# Mutating an antibody Fv against Mediator subunit 31

The starting design was an antibody Fv set against a mostly helical surface of Mediator of RNA polymerase II transcription subunit 31 from Eremothecium gossypii.

Target: MSAKSSEPPFEPSSEGEQLPSRFEVELEFVQSLANIPYVTFLLTQHQIWQDPRFKAYLKYLEYWCEPPYTQFIVYPNCLFVLKLLNSFLDKAVENEDGILEGAEDLPKVIQMQGGEWMNQMVERWRG

Starting design: VH: QVQLVQSGAEVKKPGASVKVSCKASGYTFTDYFMNWVRQATGQGLEWMGWINPDDGEAGYAQKFQGRVTMTRNTSISTAYMELSSLRSEDTAVYYCARGMIPYGGHPFLYWGQGTTVTVSS VL: QSVLTQPPSVSAAPGQKVTISCSGSSSINEYAPMSWYQQLPGTAPKLLIYDDNNRPSGIPDRFSGSKSGTSATLGITGLQTGDEADYYCGTLDTSGKPTIVFGGGTKLTVL

Predicted structure:
């Protein structure tokens, strides 16, 4: 998968490198949550967010919010999105059609808050 | 290549402190977290915490919070674990361990030879 | 808090195969990766398996790992007397502050 990260330890062209570790796969995925169109796509996949295995995976990924794992996050709004998604899924109530209430509003909430997070991170990483 | 060489065995009285050292070689010391794991005689492995040698930040398992301090000296590539207020149940072999992945704490690929700490009155 | 449960001992004859189980309590997330360590008498632990089923360099393919949900299994085929050791599973407990946890260990006796 294409890496947007500027992390120096990984060289994608190396023939001698092994398959990515679980740690690297998780890091790439959790940071993909900063991609609002991708998150919007995930929210339209009803089978995915109703799947208890996917819910368990998202909850598991919250460990990236704690030291020392936070040091590897390049797109910190991904952690906001992760927490928001998990908070929504914890409180989820299905409407009469079997659709989770408020799911249609989440992309807008994420989009509004994502811009603010990005501005804050640019200021902190300005060097 | 990668080696973790620990300080020698220690005998301490209850209430004392012990400081175990772990000298690293064969890799860039500041690129990998160092972890400490102990093993009481005839018992299993117990994780104690981690230190990031680059900035000195450390995190400790809840059981040891308040009694353990992990430090390092980057000029000699050495990590330290100090355990205070020793009790007889702290009698164990203490290991330093380095993770497989840079900046990651697990899994532990390289281990020191172990340092036996005996706490007896 | 999380608990990884292993049988206290297993045994088998040279040349046979054996499995060692590791069961996670309800606090262990099914996506937490499982590792396995071998500890020969009087030595430090040695990593055998990481990320559920991967072998680090130098570990022969007669050692294998698998995981289903929070239950993991270490498989050892072609048992040798030199495999007589304690075996530990380990994982990351993410139910609270991230914590590295180990199973209680399994003593393998090669009869």
């Amino acid at each position: 998968m294409s890496a947007k990260s500027s992390e120096p330890p990984f060289e994608p062209s190396s023939e001698g490198e092994q398959l990515p570790s679980r740690f690297e796969v998780e890091l790439e995925f959790v940071q993909s949550l900063a991609n609002i169109p991708y998150v919007t796509f995930l929210l339209t996949q009803h089978q995915i967010w109703q799947d208890p295995r996917f819910k368990a995976y998202l909850k598991y990924l919250e460990y990236w919010c704690e030291p020392p794992y936070t040091q590897f996050i390049v797109y910190p709004n991904c952690l906001f999105v992760l927490k928001l998604l998990n908070s929504f899924l914890d409180k989820a109530v299905e409407n009469e059609d079997g659709i989770l209430e408020g799911a249609e509003d989440l992309p807008k909430v994420i989009q509004m808050q994502g811009g603010e997070w990005m501005n804050q991170m640019v200021e902190r990483w300005r060097g | 290549q990668v080696q973790l060489v620990q300080s020698g065995a220690e005998v301490k009285k209850p209430g004392a402190s012990v400081k175990v050292s772990c000298k690293a070689s064969g890799y860039t010391f500041t690129d990998y977290f160092m972890n400490w794991v102990r093993q009481a005689t005839g018992q299993g492995l117990e994780w104690m915490g981690w230190i990031n040698p680059d900035d000195g930040e450390a995190g400790y398992a809840q059981k040891f919070q308040g009694r353990v301090t992990m430090t390092r000296n980057t000029s000699i590539s050495t990590a330290y674990m100090e355990l205070s207020s020793l009790r007889s149940e702290d009698t164990a072999v203490y290991y330093c361990a380095r993770g497989m992945i840079p900046y990651g704490g697990h899994p532990f690929l390289y281990w020191g030879q172990g340092t036996t700490v005996t706490v007896s009155s | 808090q999380s608990v990884l449960t292993q049988p206290p001992s297993v045994s088998a004859a040279p040349g046979q195969k054996v499995t060692i189980s590791c069961s996670g309590s309800s606090s262990i997330n099914e996506y937490a990766p499982m590792s396995w360590y071998q500890q020969l008498p009087g030595t430090a632990p040695k990593l055998l398996i990481y990320d559920d089923n991967n072998r680090p360099s130098g570990i022969p393919d007669r050692f294998s790992g698998s995981k289903s949900g929070t239950s993991a299994t270490l498989g050892i085929t072609g048992l040798q007397t030199g495999d007589e050791a304690d075996y530990y599973c380990g994982t990351l407990d993410t139910s609270g502050k991230p914590t590295i946890v180990f199973g209680g260990g399994t003593k393998l006796t090669v009869l």

Binder residues carry H: (heavy) or L: (light), target residues have no prefix, and numbering is sequential along each chain. All structures were computed, and outcomes came from evaluating their interfaces rather than from measurement.

The light chain held R22 through L:D51 and L:D52, while L:N29, L:Y31, L:L92, L:T94 and L:P98 lay along the stretch from R53 to Y69. H:F33 and H:W50 covered P68, and H:N52 hydrogen-bonded to Q71. CDR-H3 reached the aromatic residues F23, Y69 and F72. Each design was compared with its parent, the best design up to that point.

## Design 1: H:L109A and L:Y31F

H:L109A with L:Y31F was predicted to bind slightly better, and both were carried forward. In CDR-L1, phenylalanine gave up tyrosine's hydrogen bond to the R53 backbone but stayed against R53, A56, Y57 and Y60. H:109, in CDR-H3, made no lasting contact in either form. The binder moved, and neither mutation could be credited alone.

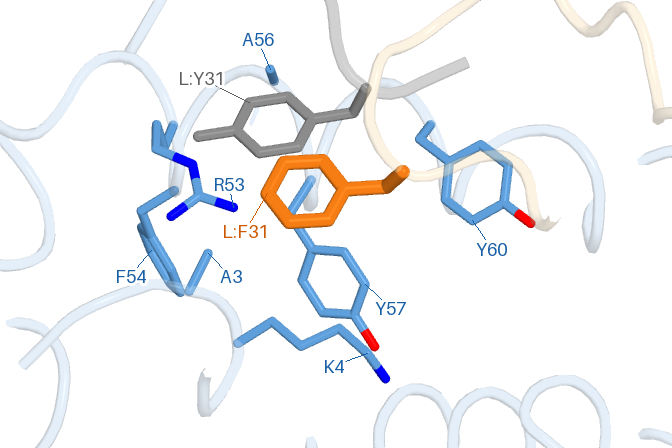
L:Y31F near R53, A56, Y57 and Y60, with the old side chain gray, the new one orange and target residues blue. In every panel, a dashed line is a polar contact in that particular model; a bond that most other predictions lack is treated as absent in the text.

## Design 2: L:F31Y and L:R55N

L:F31Y with L:R55N ranked worse. Tyrosine recovered its bond to R53, while L:55 in CDR-L2 traded a faint contact with E11 for equally faint ones with P12, S13 and S14. The binder shifted and L:P33 left R22, a loss that may have contributed.

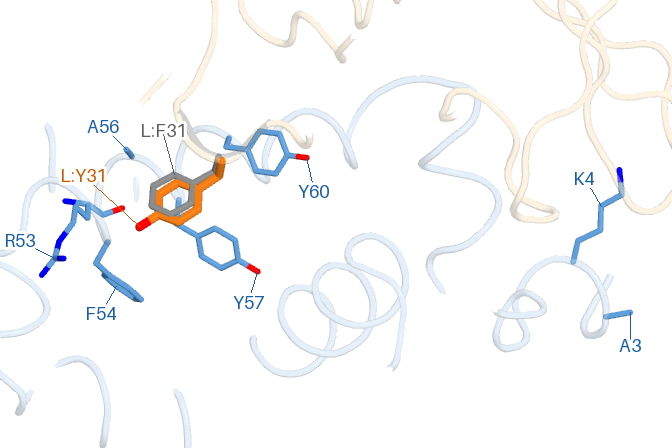
L:F31Y beside R53, A56, Y57 and Y60.

## Design 3: H:F33V

H:F33V was predicted to boost binding and joined the parent. Both side chains at this CDR-H1 position rested on P68, so that contact did not explain the gain. The smaller hydrophobic residue may have let the Fv settle more comfortably, consistent with its shifted position.

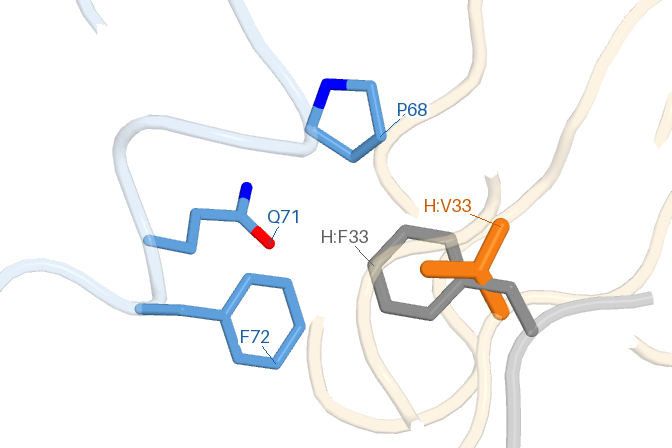
H:F33V with P68, Q71 and F72.

## Design 4: H:N52A

H:N52A left the ranking essentially unchanged and was not kept. Alanine in CDR-H2 could only graze Q71, and both this position and H:E57 lost their hydrogen bonds to it. New contacts from H:Y27 and H:Y32 to E7 may have compensated.

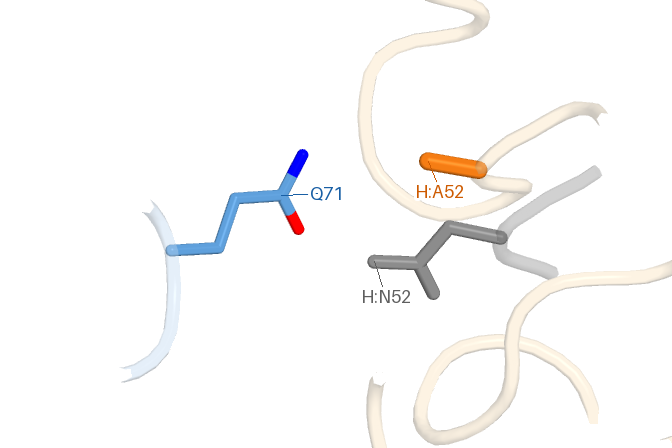
H:N52A next to Q71.

## Design 5: L:N29M and L:S57Y

L:N29M with L:S57Y was computed to be about neutral, so the parent stayed. Methionine in CDR-L1 lost asparagine's bond to the A56 backbone and its contact with Y60. In CDR-L2, tyrosine lay against S14 and hydrogen-bonded to E15, which serine had scarcely reached. Gains and losses may have cancelled.

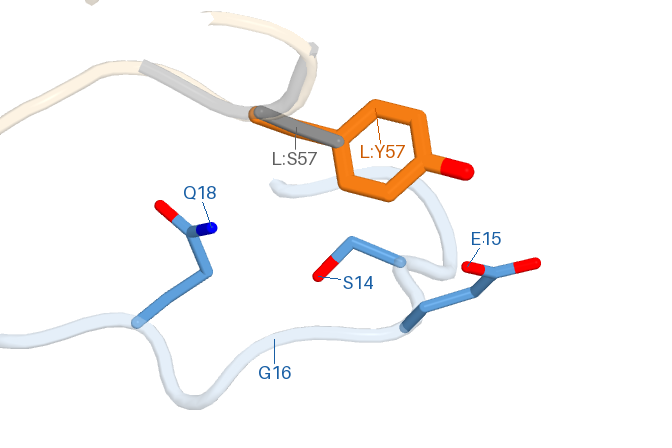
L:S57Y near S14 and E15, with the old binder overlaid on the new pose.

## Design 6: H:I101R and L:P98I

With H:I101R and L:P98I, the modelled interface deteriorated sharply. Arginine in CDR-H3 kept F23 but lost E24. Isoleucine in CDR-L3 gained a backbone hydrogen bond to E66 but left Y69. As the binder moved, L:D51 lost a bond to R22 and L:L92 came off Y63. This suggested wider disruption, attributable to either mutation or both.

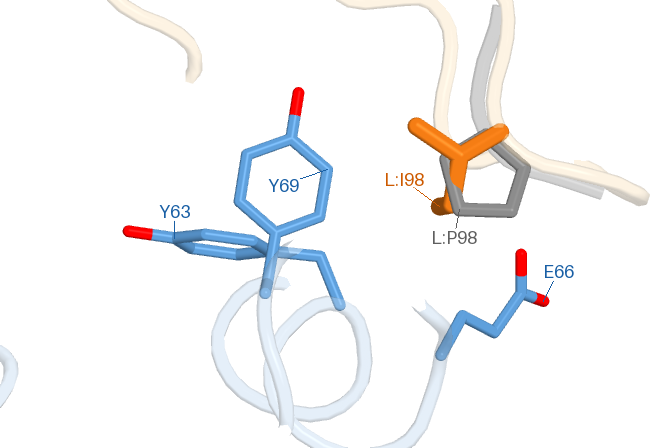
L:P98I with Y63, E66 and Y69, the old binder overlaid on the new pose.

## Design 7: H:M100G

H:M100G ranked about level with the parent and was dropped. This CDR-H3 methionine had no consistent target contact, and glycine only brushed F10. The repositioned heavy chain gained bonds to E7 while losing those from H:N52 and H:E57 to Q71, apparently an even exchange.

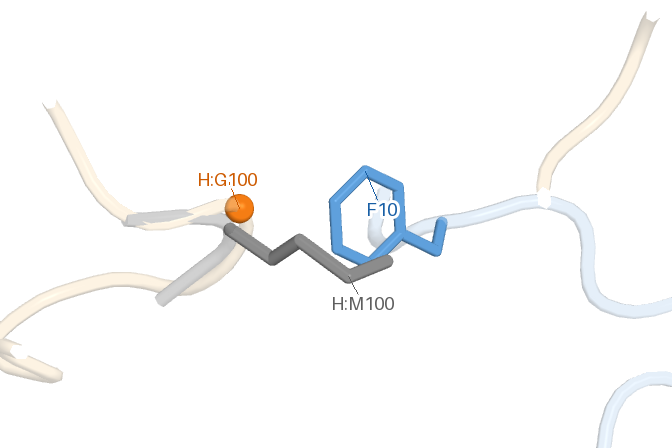
H:M100G near F10, with the old binder superimposed on the new pose.

## Design 8: L:A32I

L:A32I was predicted to bind far worse. Alanine in CDR-L1 had only light contact with Y60, and the isoleucine variant could not be placed reliably on the target. A bulky branched side chain may have crowded the loop, but there were no dependable contacts to confirm this.

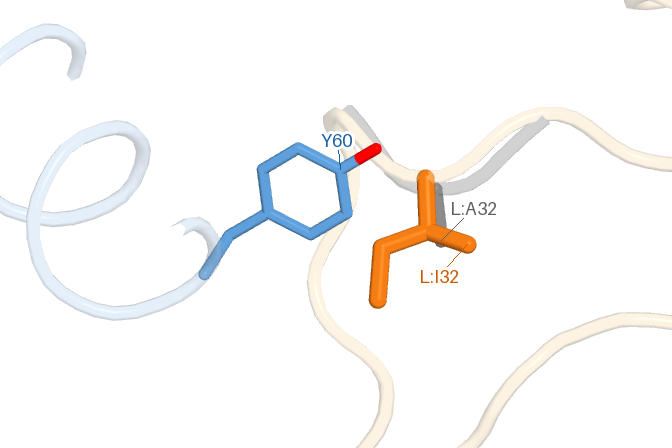
L:A32I near Y60, with the old binder overlaid on the new pose.

## Design 9: H:P102I and L:F31Y

H:P102I with L:F31Y was computed to be unfavorable. The CDR-H3 proline had skimmed F72, whereas isoleucine met E7 and P9. Tyrosine again bonded to the R53 backbone, but the L:E30 salt bridge to R53 disappeared and H:Y103 left F23. Those losses plausibly outweighed the additions.

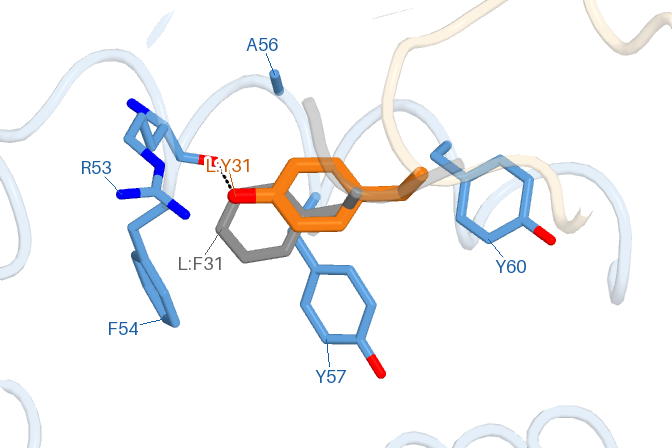
L:F31Y among R53, A56, Y57 and Y60.

## Design 10: H:G105F

H:G105F was predicted to diminish binding. Glycine in CDR-H3 had hardly reached Y69, while phenylalanine lay against both P68 and Y69. Accommodating the ring may have cost more than it offered, since the binder shifted, separating H:Y103 from F23 and breaking the H:E57 bond to Q71.

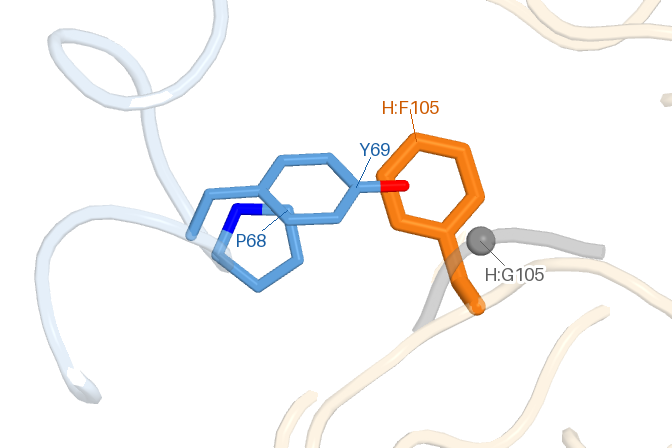
H:G105F at P68 and Y69, with the old binder superimposed on the new pose.

## Design 11: H:I101E and L:D51Y

H:I101E with L:D51Y ranked worse. The Fv adopted a different pose: H:101 left F23 and E24 to bond with the backbone from G115 to W117, and L:51 left R22 for E116, W117, Q120 and R124. Removing an aspartate that held R22, or introducing an acid near E24, could have disfavored the original site.

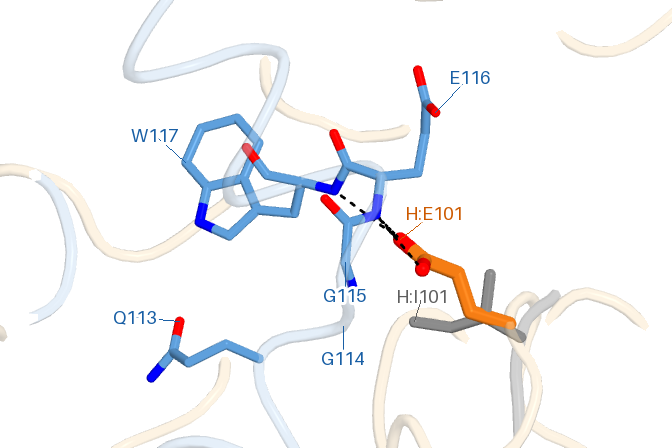
H:I101E near G114, G115, E116 and W117, with the old binder overlaid on the new pose.

## Design 12: L:N29S

With L:N29S the modelled interface improved, and this design became the parent. Serine lost the hydrogen bond to A56 but, unlike the earlier methionine, stayed against Y60. Elsewhere, H:N52 gained close contact with Q71. A compact residue may simply have fitted better beside Y60.

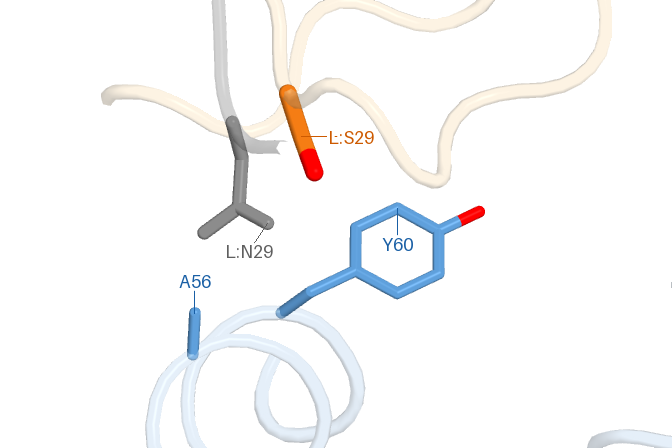
L:N29S beside A56 and Y60.

## Design 13: L:F31R

L:F31R was computed to be strongly unfavorable. Arginine bonded to the R53 backbone and still met Y57 and Y60, but lost the ring's snug fit against R53 and A56. H:Y103 also came away from F23, E24 and W64. A flexible positive side chain probably suited this aromatic patch poorly, especially next to R53.

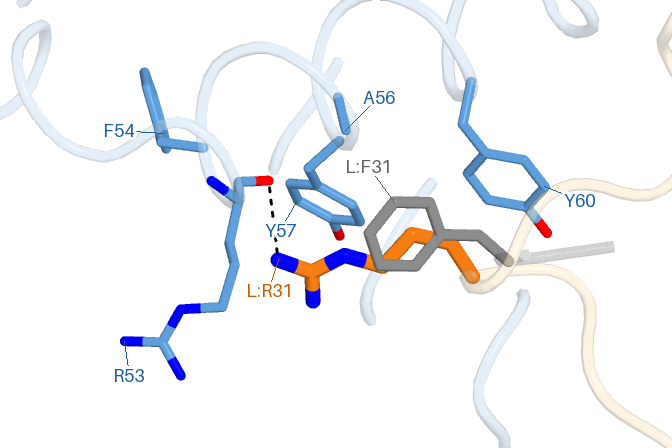
L:F31R with R53, A56, Y57 and Y60.

## Design 14: H:I101N

H:I101N was predicted to bind about as well as the parent and was not adopted. Asparagine exchanged a hydrophobic contact with F23 for a hydrogen bond to S21, while H:T28 and H:T30 gained bonds to E7 and K4, respectively. The position seemed to tolerate a neutral polar residue.

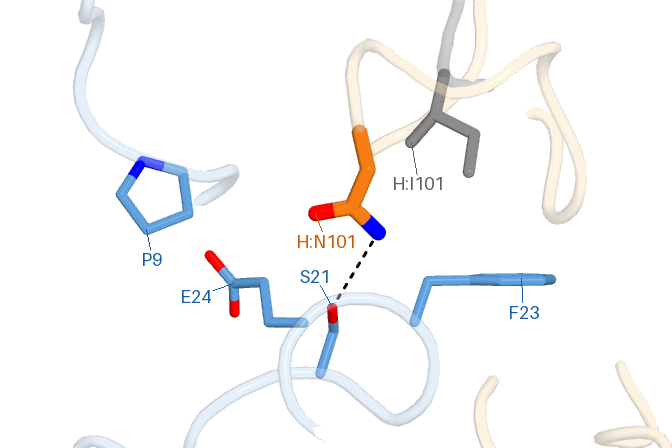
H:I101N near S21, F23 and E24.

## Design 15: H:H106R

The modelled interface deteriorated with H:H106R. This CDR-H3 histidine had rested on F23 in the parent, whereas arginine hydrogen-bonded to Y63. H:Y103 lost F23, E24 and L27, suggesting that the longer, charged side chain unseated the loop from that helix.

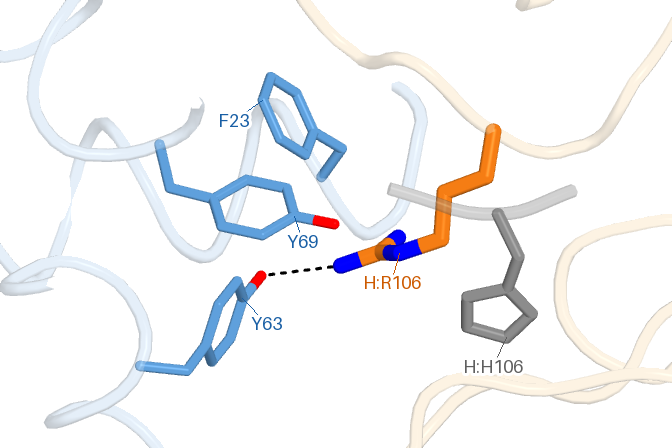
H:H106R among F23, Y63 and Y69.

## Design 16: H:P102G and L:F31Y

H:P102G with L:F31Y made no clear difference to the ranking, and the parent was retained. Glycine formed a backbone hydrogen bond to S21, and tyrosine bonded to the R53 backbone but otherwise lost close contact with that residue. H:I101 left F23 and H:Y103 left E24, perhaps offsetting the new bonds.

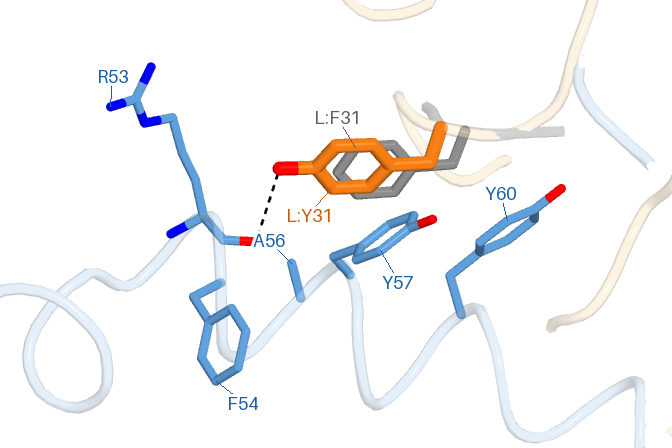
L:F31Y alongside R53, A56, Y57 and Y60.

## The resulting Fv: H:F33V, H:L109A, L:N29S and L:Y31F

Design 12 was the best overall. It was predicted to bind far better than the start, and its interface was modelled with confidence.

Final design: VH: QVQLVQSGAEVKKPGASVKVSCKASGYTFTDYVMNWVRQATGQGLEWMGWINPDDGEAGYAQKFQGRVTMTRNTSISTAYMELSSLRSEDTAVYYCARGMIPYGGHPFAYWGQGTTVTVSS VL: QSVLTQPPSVSAAPGQKVTISCSGSSSISEFAPMSWYQQLPGTAPKLLIYDDNNRPSGIPDRFSGSKSGTSATLGITGLQTGDEADYYCGTLDTSGKPTIVFGGGTKLTVL

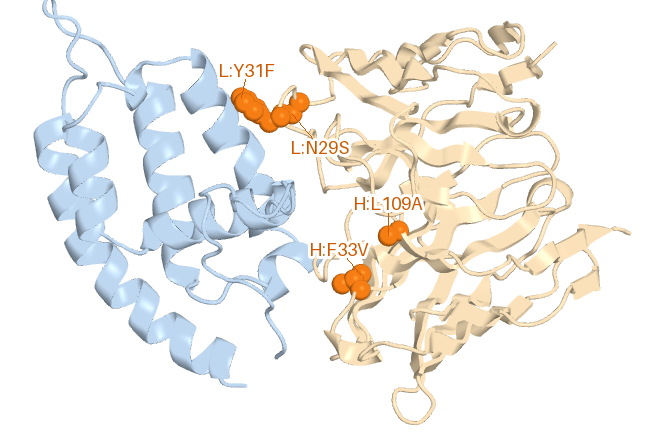
The whole final complex, with the target pale blue, the binder pale orange and side chains that differ from the start as orange spheres.

## What this target wants from a binder

The predictions favored aromatic side chains on two patches: L:F31 against R53, A56, Y57 and Y60, and H:Y103 against F23, E24, L27, W64 and F72. Phenylalanine at L:31 was clearly preferred to arginine, though its edge over tyrosine was never isolated. H:Y103 was never mutated, and some neutral designs also lost part of its contacts, so its importance remained an inference.

Around these patches, the favored design paired L:D51 and L:D52 with R22, L:E30 with R53, and polar CDR-H2 residues with Q71. H:W50 covered P67 and P68, and CDR-L3 covered Y63. The clearest predicted gains came from smaller side chains, a hydrophobic valine at H:33 and a serine at L:29, while H:101 accepted isoleucine or asparagine.

The predictions argued against bulk at L:32 and H:105 and against arginine at L:31 or H:106. Charge at H:101 and replacement of L:D51 or L:P98 also looked risky, but were tested only in pairs. Extra hydrogen bonds or contacts with the target's N-terminal stretch did not reliably help; the models favored preserving a close fit on the helical surface.